Researcher: A leucine in a target loop sits among binder side chains from CDR1, CDR3 and the framework. The target is a nitroreductase domain-containing protein from Actinomycetes, and the binder is a nanobody.

Target sequence: MTSTADDVSTLNFADLAFARHSVRAFLPDPVPADRLERVFVVAQQTASWCNAQSWRVDLTGPLTTRRLADALLEDVRSNPAGGSDIPPPASYENEYADRRRGSGYALYNALGIERGDRPGRTRQMLRNYEFFGAPHVAIVSSPAALGPYGYVDCGGFVANVLNAAQSLSIGAIAQAAVVLRPRAVRSVLAIPEDRHLVCGIALGFEDLAHPANAFRTERATIEETVRIHP

Starting nanobody: EVQVVESGGGLVQPGGSLRLSCAASGFTLSSFILQMGWYRQAPGNQHERVAIILRDGLTAYPDSVKGRFTISRDNAKNTGYLQMNSLKSEDTAVYYCATAVVRSGRPPRTYWGQGTQVTVSS

In silico complex, binder last:
Amino acid sequence: MTSTADDVSTLNFADLAFARHSVRAFLPDPVPADRLERVFVVAQQTASWCNAQSWRVDLTGPLTTRRLADALLEDVRSNPAGGSDIPPPASYENEYADRRRGSGYALYNALGIERGDRPGRTRQMLRNYEFFGAPHVAIVSSPAALGPYGYVDCGGFVANVLNAAQSLSIGAIAQAAVVLRPRAVRSVLAIPEDRHLVCGIALGFEDLAHPANAFRTERATIEETVRIHP
Amino acid sequence: EVQVVESGGGLVQPGGSLRLSCAASGFTLSSFILQMGWYRQAPGNQHERVAIILRDGLTAYPDSVKGRFTISRDNAKNTGYLQMNSLKSEDTAVYYCATAVVRSGRPPRTYWGQGTQVTVSS
Repeated sequence: MTSTADDVSTLNFADLAFARHSVRAFLPDPVPADRLERVFVVAQQTASWCNAQSWRVDLTGPLTTRRLADALLEDVRSNPAGGSDIPPPASYENEYADRRRGSGYALYNALGIERGDRPGRTRQMLRNYEFFGAPHVAIVSSPAALGPYGYVDCGGFVANVLNAAQSLSIGAIAQAAVVLRPRAVRSVLAIPEDRHLVCGIALGFEDLAHPANAFRTERATIEETVRIHP
Repeated sequence: EVQVVESGGGLVQPGGSLRLSCAASGFTLSSFILQMGWYRQAPGNQHERVAIILRDGLTAYPDSVKGRFTISRDNAKNTGYLQMNSLKSEDTAVYYCATAVVRSGRPPRTYWGQGTQVTVSS
């Protein structure tokens, strides 16, 4: 062993939170199995309502990741409407719409994709189904019977997966696009119908040279999100 | 301000060896190198990643260089190295060091050197 877990985990949590970002271009190299397992060992400490621990993870190696990407791309062609176990928002309004547009513009600007370049934007959207080149995907599901609080708990779990990955120098991105094609996901991973697909997480080593990894999203001020009642 | 300087390039015959260095400087007390990587670009080609090393020493290589190239780092000196053995003419390229640096209270930033030329020819 040329290093210890102390070296990997020396970031305090605040610095970790500032370091974590969504990776949109990955190197193809697989993450060693023990390191990938460590991410989920750490994330398992996530708090949950009544300790129900609603999350279940289907984690892929590189071959299954490729099979899943192929199934998703075929589903886009043969089933363009897609679906979902958890309905996405019908629309984004006001500051939420502004934030959504702002992040999309930042990505396209970093990639040199101009306004009106629909082929370029389509190619970038389809990268979601290729997991941005990542060798691993984690599909997070919750029992349908636990309803919305099962999804809330999975949200906490996903946040901890992302932070645990960052603490181990593993790049990650959480994505909804994948779980908007549940038929394709279930056909590859055999996830039971009584579990709702909550989120996909692509995992791998970040390609530092790729311009898609060069931007960071803006954060609302604390005054916008926290109201104090003394 | 963080600066990255590559060195150690040169002309070598096929089968020879070179050791590249990547020296990073200009850190504050609370900043450090999370990841180092070596990339290369030959004339007419796109950039190719040839090695990465994480803070804890974990490495990864593409098949084109695996077994011939070894990346290492000295965290105390903020310096990385690329040992290149059994060099082939197709290894001729400009080699760039990429250094991802954690900065306290801010997102990490990647710094690049200006590159060092490696030429493998008889």

How do they fit together?

Modeller: Every structure and binding effect here comes from computation rather than measurement. Numbering each chain sequentially, without an antibody scheme, that leucine is the target's Leu208. The binder's Gln35, Ala100 and Thr110 rest against it, and Tyr39 hydrogen-bonds to its backbone. CDR2 covers the target's Phe205, while CDR3 reaches the target's Asp15, Ala19 and Arg216.

Researcher: Each mutation is compared with the incumbent, the best design so far. What does Ala60Val in CDR2 do?

Modeller: Predicted affinity is about the same. Valine keeps alanine's contact with the target's Asp29 and also reaches Phe205, to no evident benefit. The starting design stays.

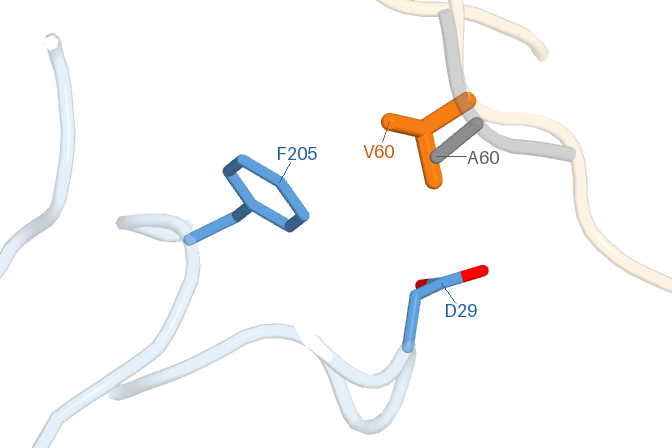
Ala60Val, with the old side chain gray, the new one orange and the target's Asp29 and Phe205 blue. These views use one predicted model apiece and draw its polar contacts as dashes; the text goes by what most predictions agree on, which may be fewer bonds.

Researcher: And Pro108Ser, in CDR3?

Modeller: The modelled interaction gets much stronger. Proline lies against the target's Ala19 and hydrogen-bonds through its backbone to Arg216. Serine keeps those contacts and adds hydrogen bonds to the Ala19 backbone, His21 and Arg216, so its hydroxyl probably satisfies polar groups that proline's ring cannot. The binder's Tyr39, Ala98 and Trp112 also settle against the target's Leu208. This becomes the incumbent.

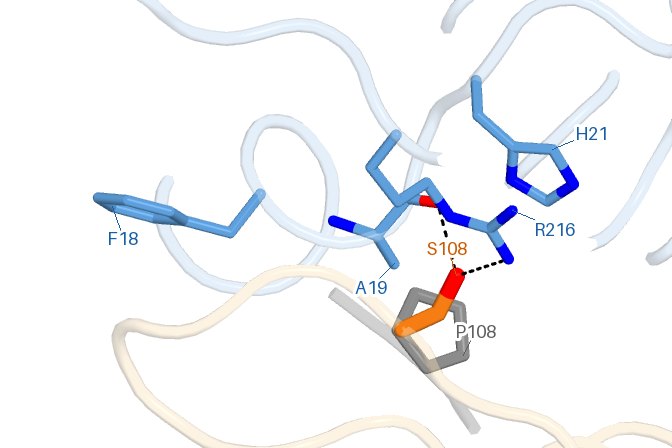
Pro108Ser with the target's Phe18, Ala19, His21 and Arg216.

Researcher: What about Arg55Lys in CDR2?

Modeller: It comes out level in the prediction. Arginine only grazes the target's Asp7 and Val8, and lysine, also positive, grazes Val8. Arginine stays.

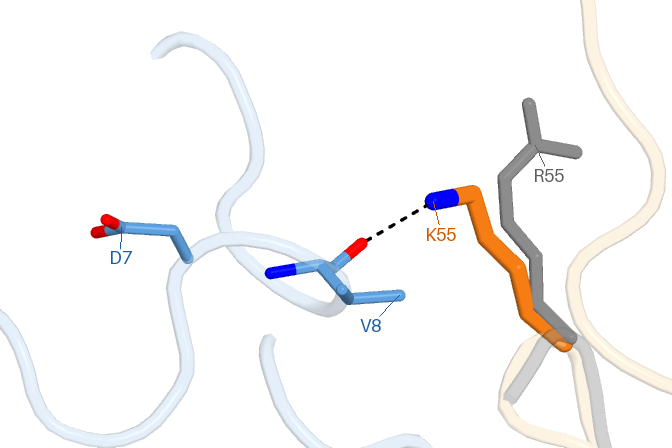
Arg55Lys with the target's Asp7 and Val8.

Researcher: How does Ser30Thr in CDR1 fare?

Modeller: Predicted affinity hardly moves, and serine stays. Both residues only skim the target's Asp15, so the added methyl seems to have little to engage.

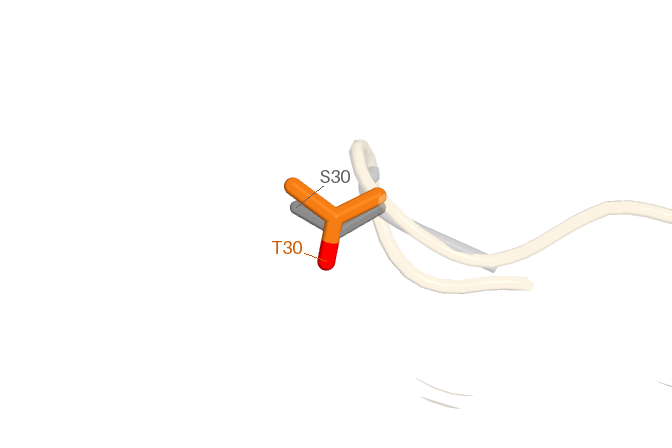
Ser30Thr, with no target residue close enough to draw.

Researcher: The next round is Val102Ile, in CDR3.

Modeller: The modelled interaction is essentially unchanged. Either branched hydrophobic side chain sits against the target's Ala19. The binder's Gly105 gains a backbone hydrogen bond to the target's Asp15, but the incumbent holds.

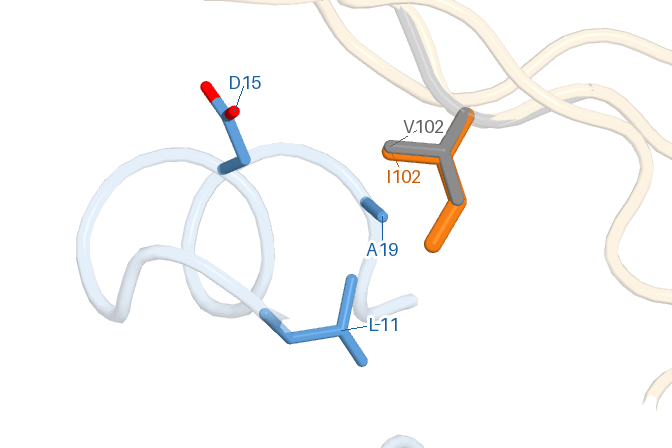
Val102Ile with the target's Leu11, Asp15 and Ala19.

Researcher: What happens with Phe32Gln in CDR1?

Modeller: Predicted affinity increases. Phenylalanine leans on the target's Leu11, whereas glutamine has no lasting target contact. Elsewhere, the binder's Leu34 backbone now hydrogen-bonds to the target's Ser169, Arg55 bonds to the target's Ser9 backbone, and Val102 shifts from Ala19 to Leu11. Removing the ring may let these neighbours seat better, outweighing the loss of hydrogen bonds from binder Ser104 to Asp15 and from the Ser108 backbone to Arg216. The incumbent now carries Phe32Gln and Pro108Ser.

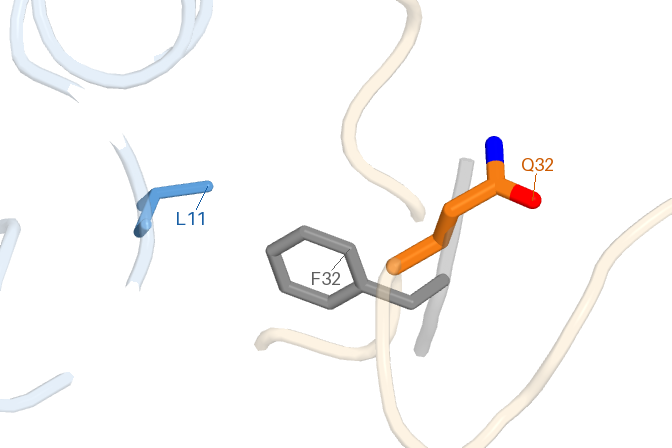
Phe32Gln with the target's Leu11.

Researcher: And Gln35Trp, also in CDR1?

Modeller: It comes out far behind in the prediction and is dropped. In the incumbent, glutamine touches the target's Leu208 and hydrogen-bonds to the Glu206 backbone. Tryptophan touches both residues but loses the bond, and the binder's Ala98 comes off Leu208. The spot appears to need a slim polar side chain.

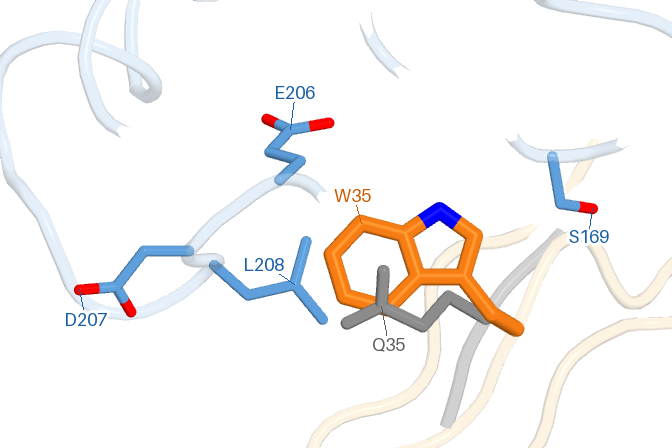
Gln35Trp with the target's Ser169, Glu206, Asp207 and Leu208.

Researcher: Back in CDR3, what does Ser108Thr do?

Modeller: Predicted affinity is lower, so serine stays. Threonine still touches the target's Ala19 and bonds to Arg216, but loses the hydrogen bond to the Ala19 backbone. Its methyl may turn the hydroxyl out of line. The binder's Gln35 also loses its bond to Glu206.

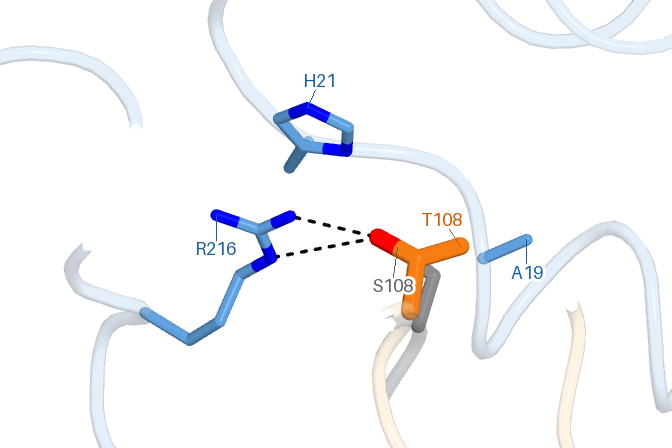
Ser108Thr with the target's Ala19, His21 and Arg216.

Researcher: How about Tyr61Ser in CDR2?

Modeller: The modelled interaction gets weaker, and tyrosine is kept. Either residue merely brushes the target's Asp29, so local contacts do not explain it. The binder's Gln35 loses its Glu206 bond, suggesting an indirect effect.

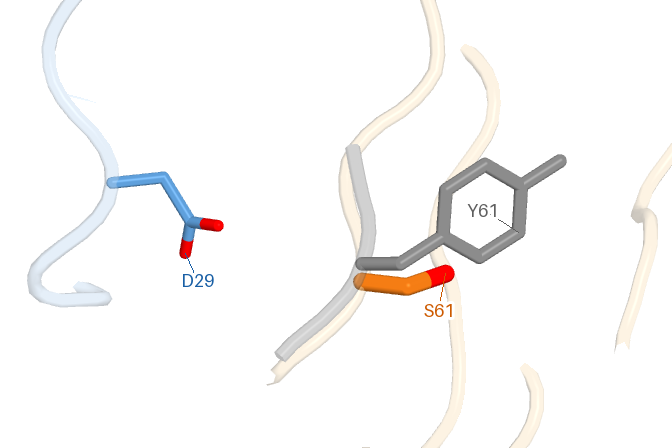
Tyr61Ser with the target's Asp29.

Researcher: What comes of Arg106Leu in CDR3?

Modeller: Predicted affinity stays roughly level. Charged or hydrophobic, the side chain scarcely reaches the target's Phe18. The incumbent remains.

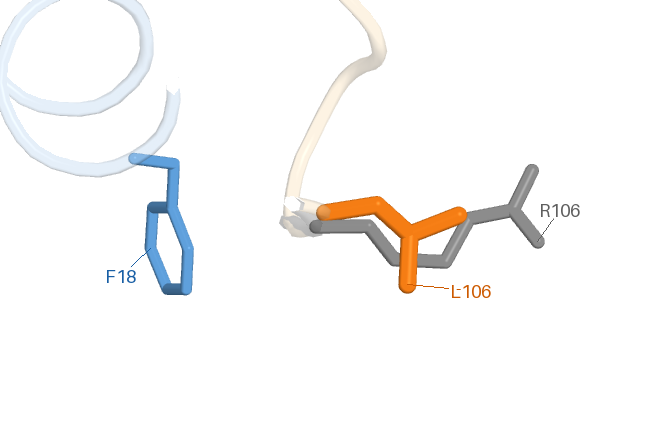
Arg106Leu with the target's Phe18.

Researcher: And the same exchange in CDR2, Arg55Leu?

Modeller: Predicted affinity decreases, so arginine stays. It was peripheral when lysine was tried, but since Phe32Gln it lies along the target's Val8 and Leu11 and hydrogen-bonds to the Ser9 backbone. Leucine only skims Val8, Ser9 and Ser169, probably because it lacks the reach and the polar tip.

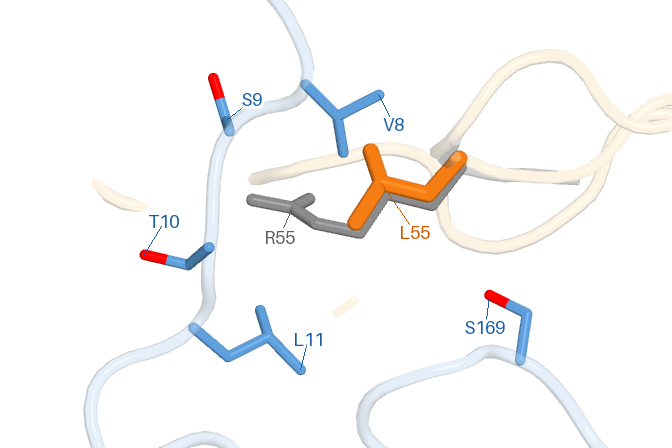
Arg55Leu with the target's Val8, Ser9, Thr10, Leu11 and Ser169.

Researcher: What does Leu54Trp do next door?

Modeller: That design falls behind in the prediction. Like leucine, tryptophan contacts the target's Ser169 and Phe205. However, the binder's Leu34, Gln35 and Tyr39 lose their hydrogen bonds to Ser169, Glu206 and Asp207, respectively. The bulky ring may shift the binder, and new packing by its Gln32 and Val102 does not compensate.

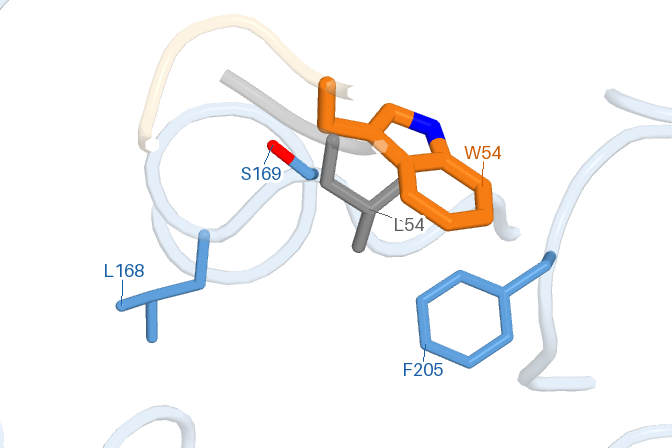
Leu54Trp with the target's Leu168, Ser169 and Phe205.

Researcher: And Leu54Gln?

Modeller: Predicted affinity is lower than the incumbent's. Glutamine keeps the target's Ser169 but loses Phe205, and the hydrogen bonds from binder Leu34 and Gln35 go again. Together, these rounds suggest a need for a medium-sized hydrophobic residue. Leucine stays.

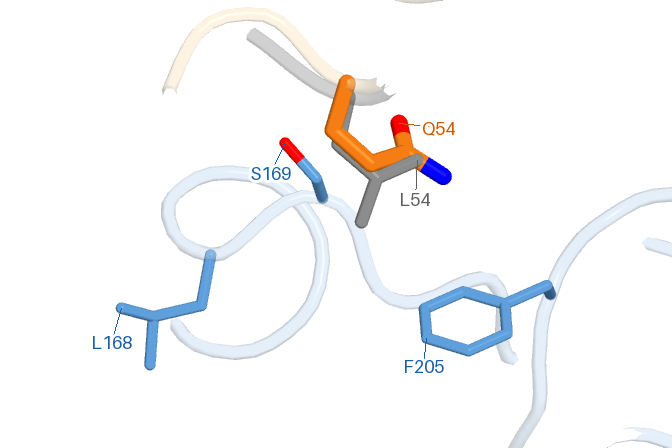
Leu54Gln with the target's Leu168, Ser169 and Phe205.

Researcher: How does Leu58Phe, further along CDR2, compare?

Modeller: It ties in the prediction and is not adopted. Both side chains lie against the target's Pro32, Arg35 and Phe205, so there seems to be room for a ring but no reward.

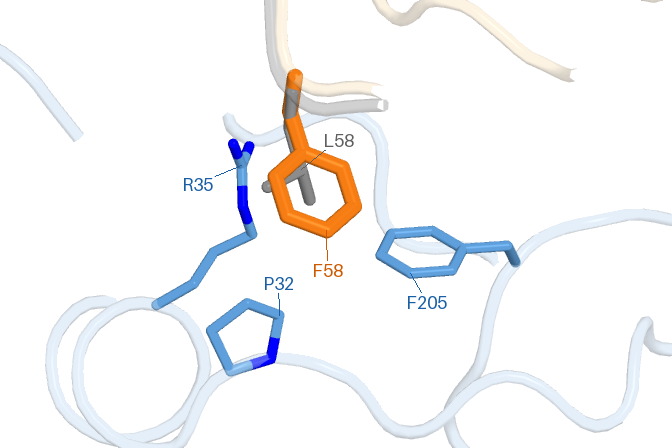
Leu58Phe with the target's Pro32, Arg35 and Phe205.

Researcher: What about Ser104Arg in CDR3?

Modeller: The modelled interaction is much the same, and serine remains. Arginine could in principle pair with the target's Asp15, but like serine here it only grazes it, forming no salt bridge.

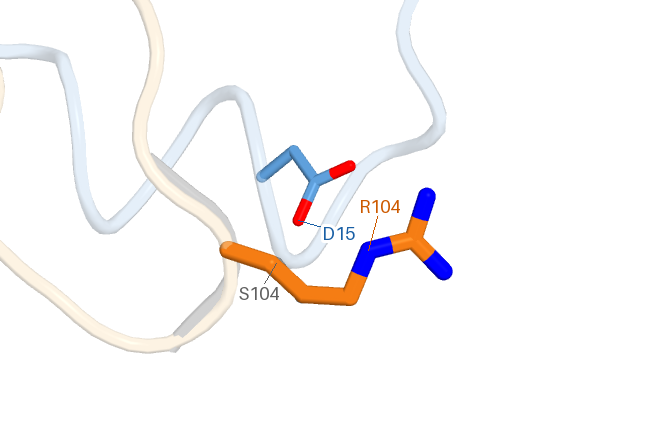
Ser104Arg with the target's Asp15.

Researcher: And Ser31Thr in CDR1?

Modeller: Predicted affinity decreases, so it is dropped. Serine lightly touches the target's Ser9, while threonine has no stable contact. The binder's Gln35 and Tyr39 lose hydrogen bonds to Glu206 and Asp207, though its Ser104 and Ser108 regain bonds to Asp15 and Arg216. Why a methyl has such distant effects is unclear.

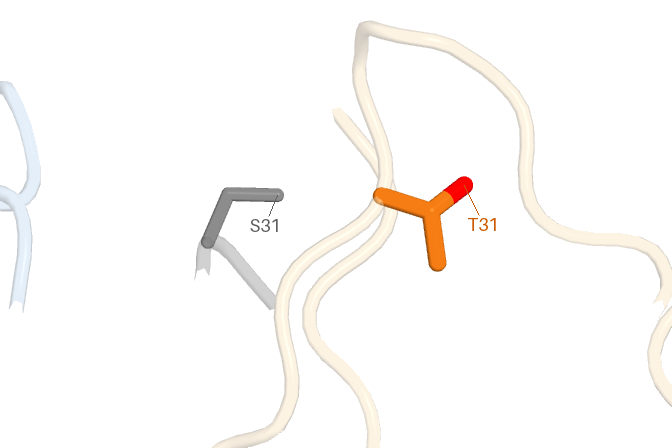
Ser31Thr, with the old binder laid onto the new pose and no target residue close enough to draw.

Researcher: What does Val102Ile do with Phe32Gln present?

Modeller: Predicted affinity is again about unchanged, and valine stays. Both residues now contact the target's Leu11 and Asp15. The binder's Leu34 picks up a contact with the target's Gln166, without apparent benefit.

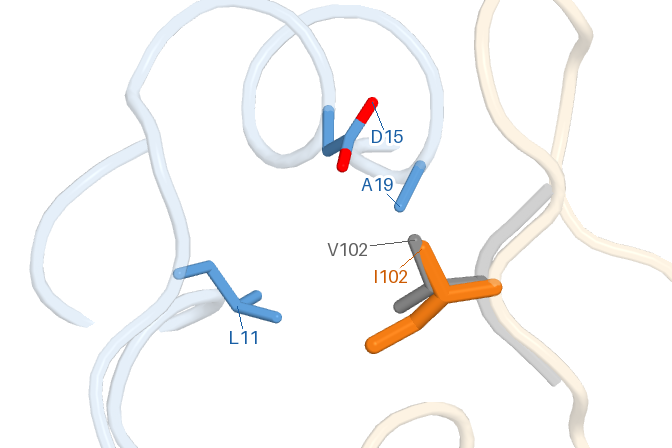
Val102Ile with the target's Leu11, Asp15 and Ala19.

Researcher: Which design ranks highest overall?

Modeller: The one carrying Phe32Gln and Pro108Ser. It comes out far ahead of the start in the prediction, with a confidently modelled interface.

Its sequence: EVQVVESGGGLVQPGGSLRLSCAASGFTLSSQILQMGWYRQAPGNQHERVAIILRDGLTAYPDSVKGRFTISRDNAKNTGYLQMNSLKSEDTAVYYCATAVVRSGRPSRTYWGQGTQVTVSS

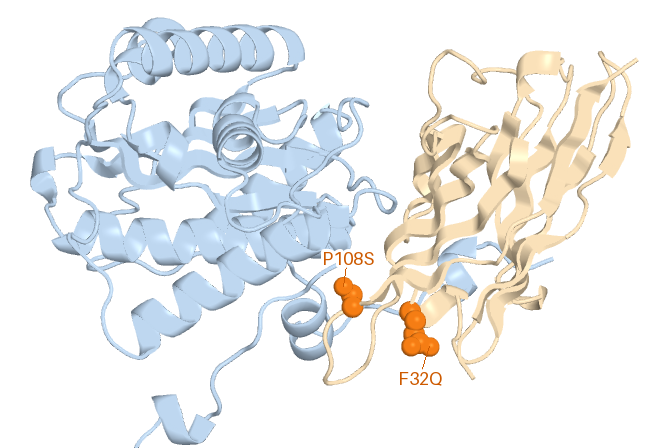
The whole final complex, with the target pale blue, the binder pale orange and the side chains changed by Phe32Gln and Pro108Ser as orange spheres.

Researcher: So what does this target want from a binder?

Modeller: The predictions favor covered hydrophobic residues with hydrogen bonds to the target's backbone nearby. The binder's Gln35, Tyr39, Ala98, Ala100, Thr110 and Trp112 surround the target's Leu208. Its Ile52, Leu54 and Leu58 cover Phe205, flanked by salt bridges from binder Arg49 to Asp29 and binder Asp56 to Arg35, although most of these positions were not varied.

Among the binder positions that were, the predictions favor serine's small hydroxyl at 108, a slim amide at 35, a medium hydrophobic side chain at 54, and glutamine over phenylalanine at 32, paired with a long hydrogen-bond donor at 55. They disfavor tryptophan at 35 or 54, glutamine at 54, leucine at 55, and proline or threonine at 108. Ser31 and Tyr61 are best kept despite their faint contacts: replacing either costs Gln35 its bond to the target's Glu206, a loss shared by most designs with lower predicted affinity.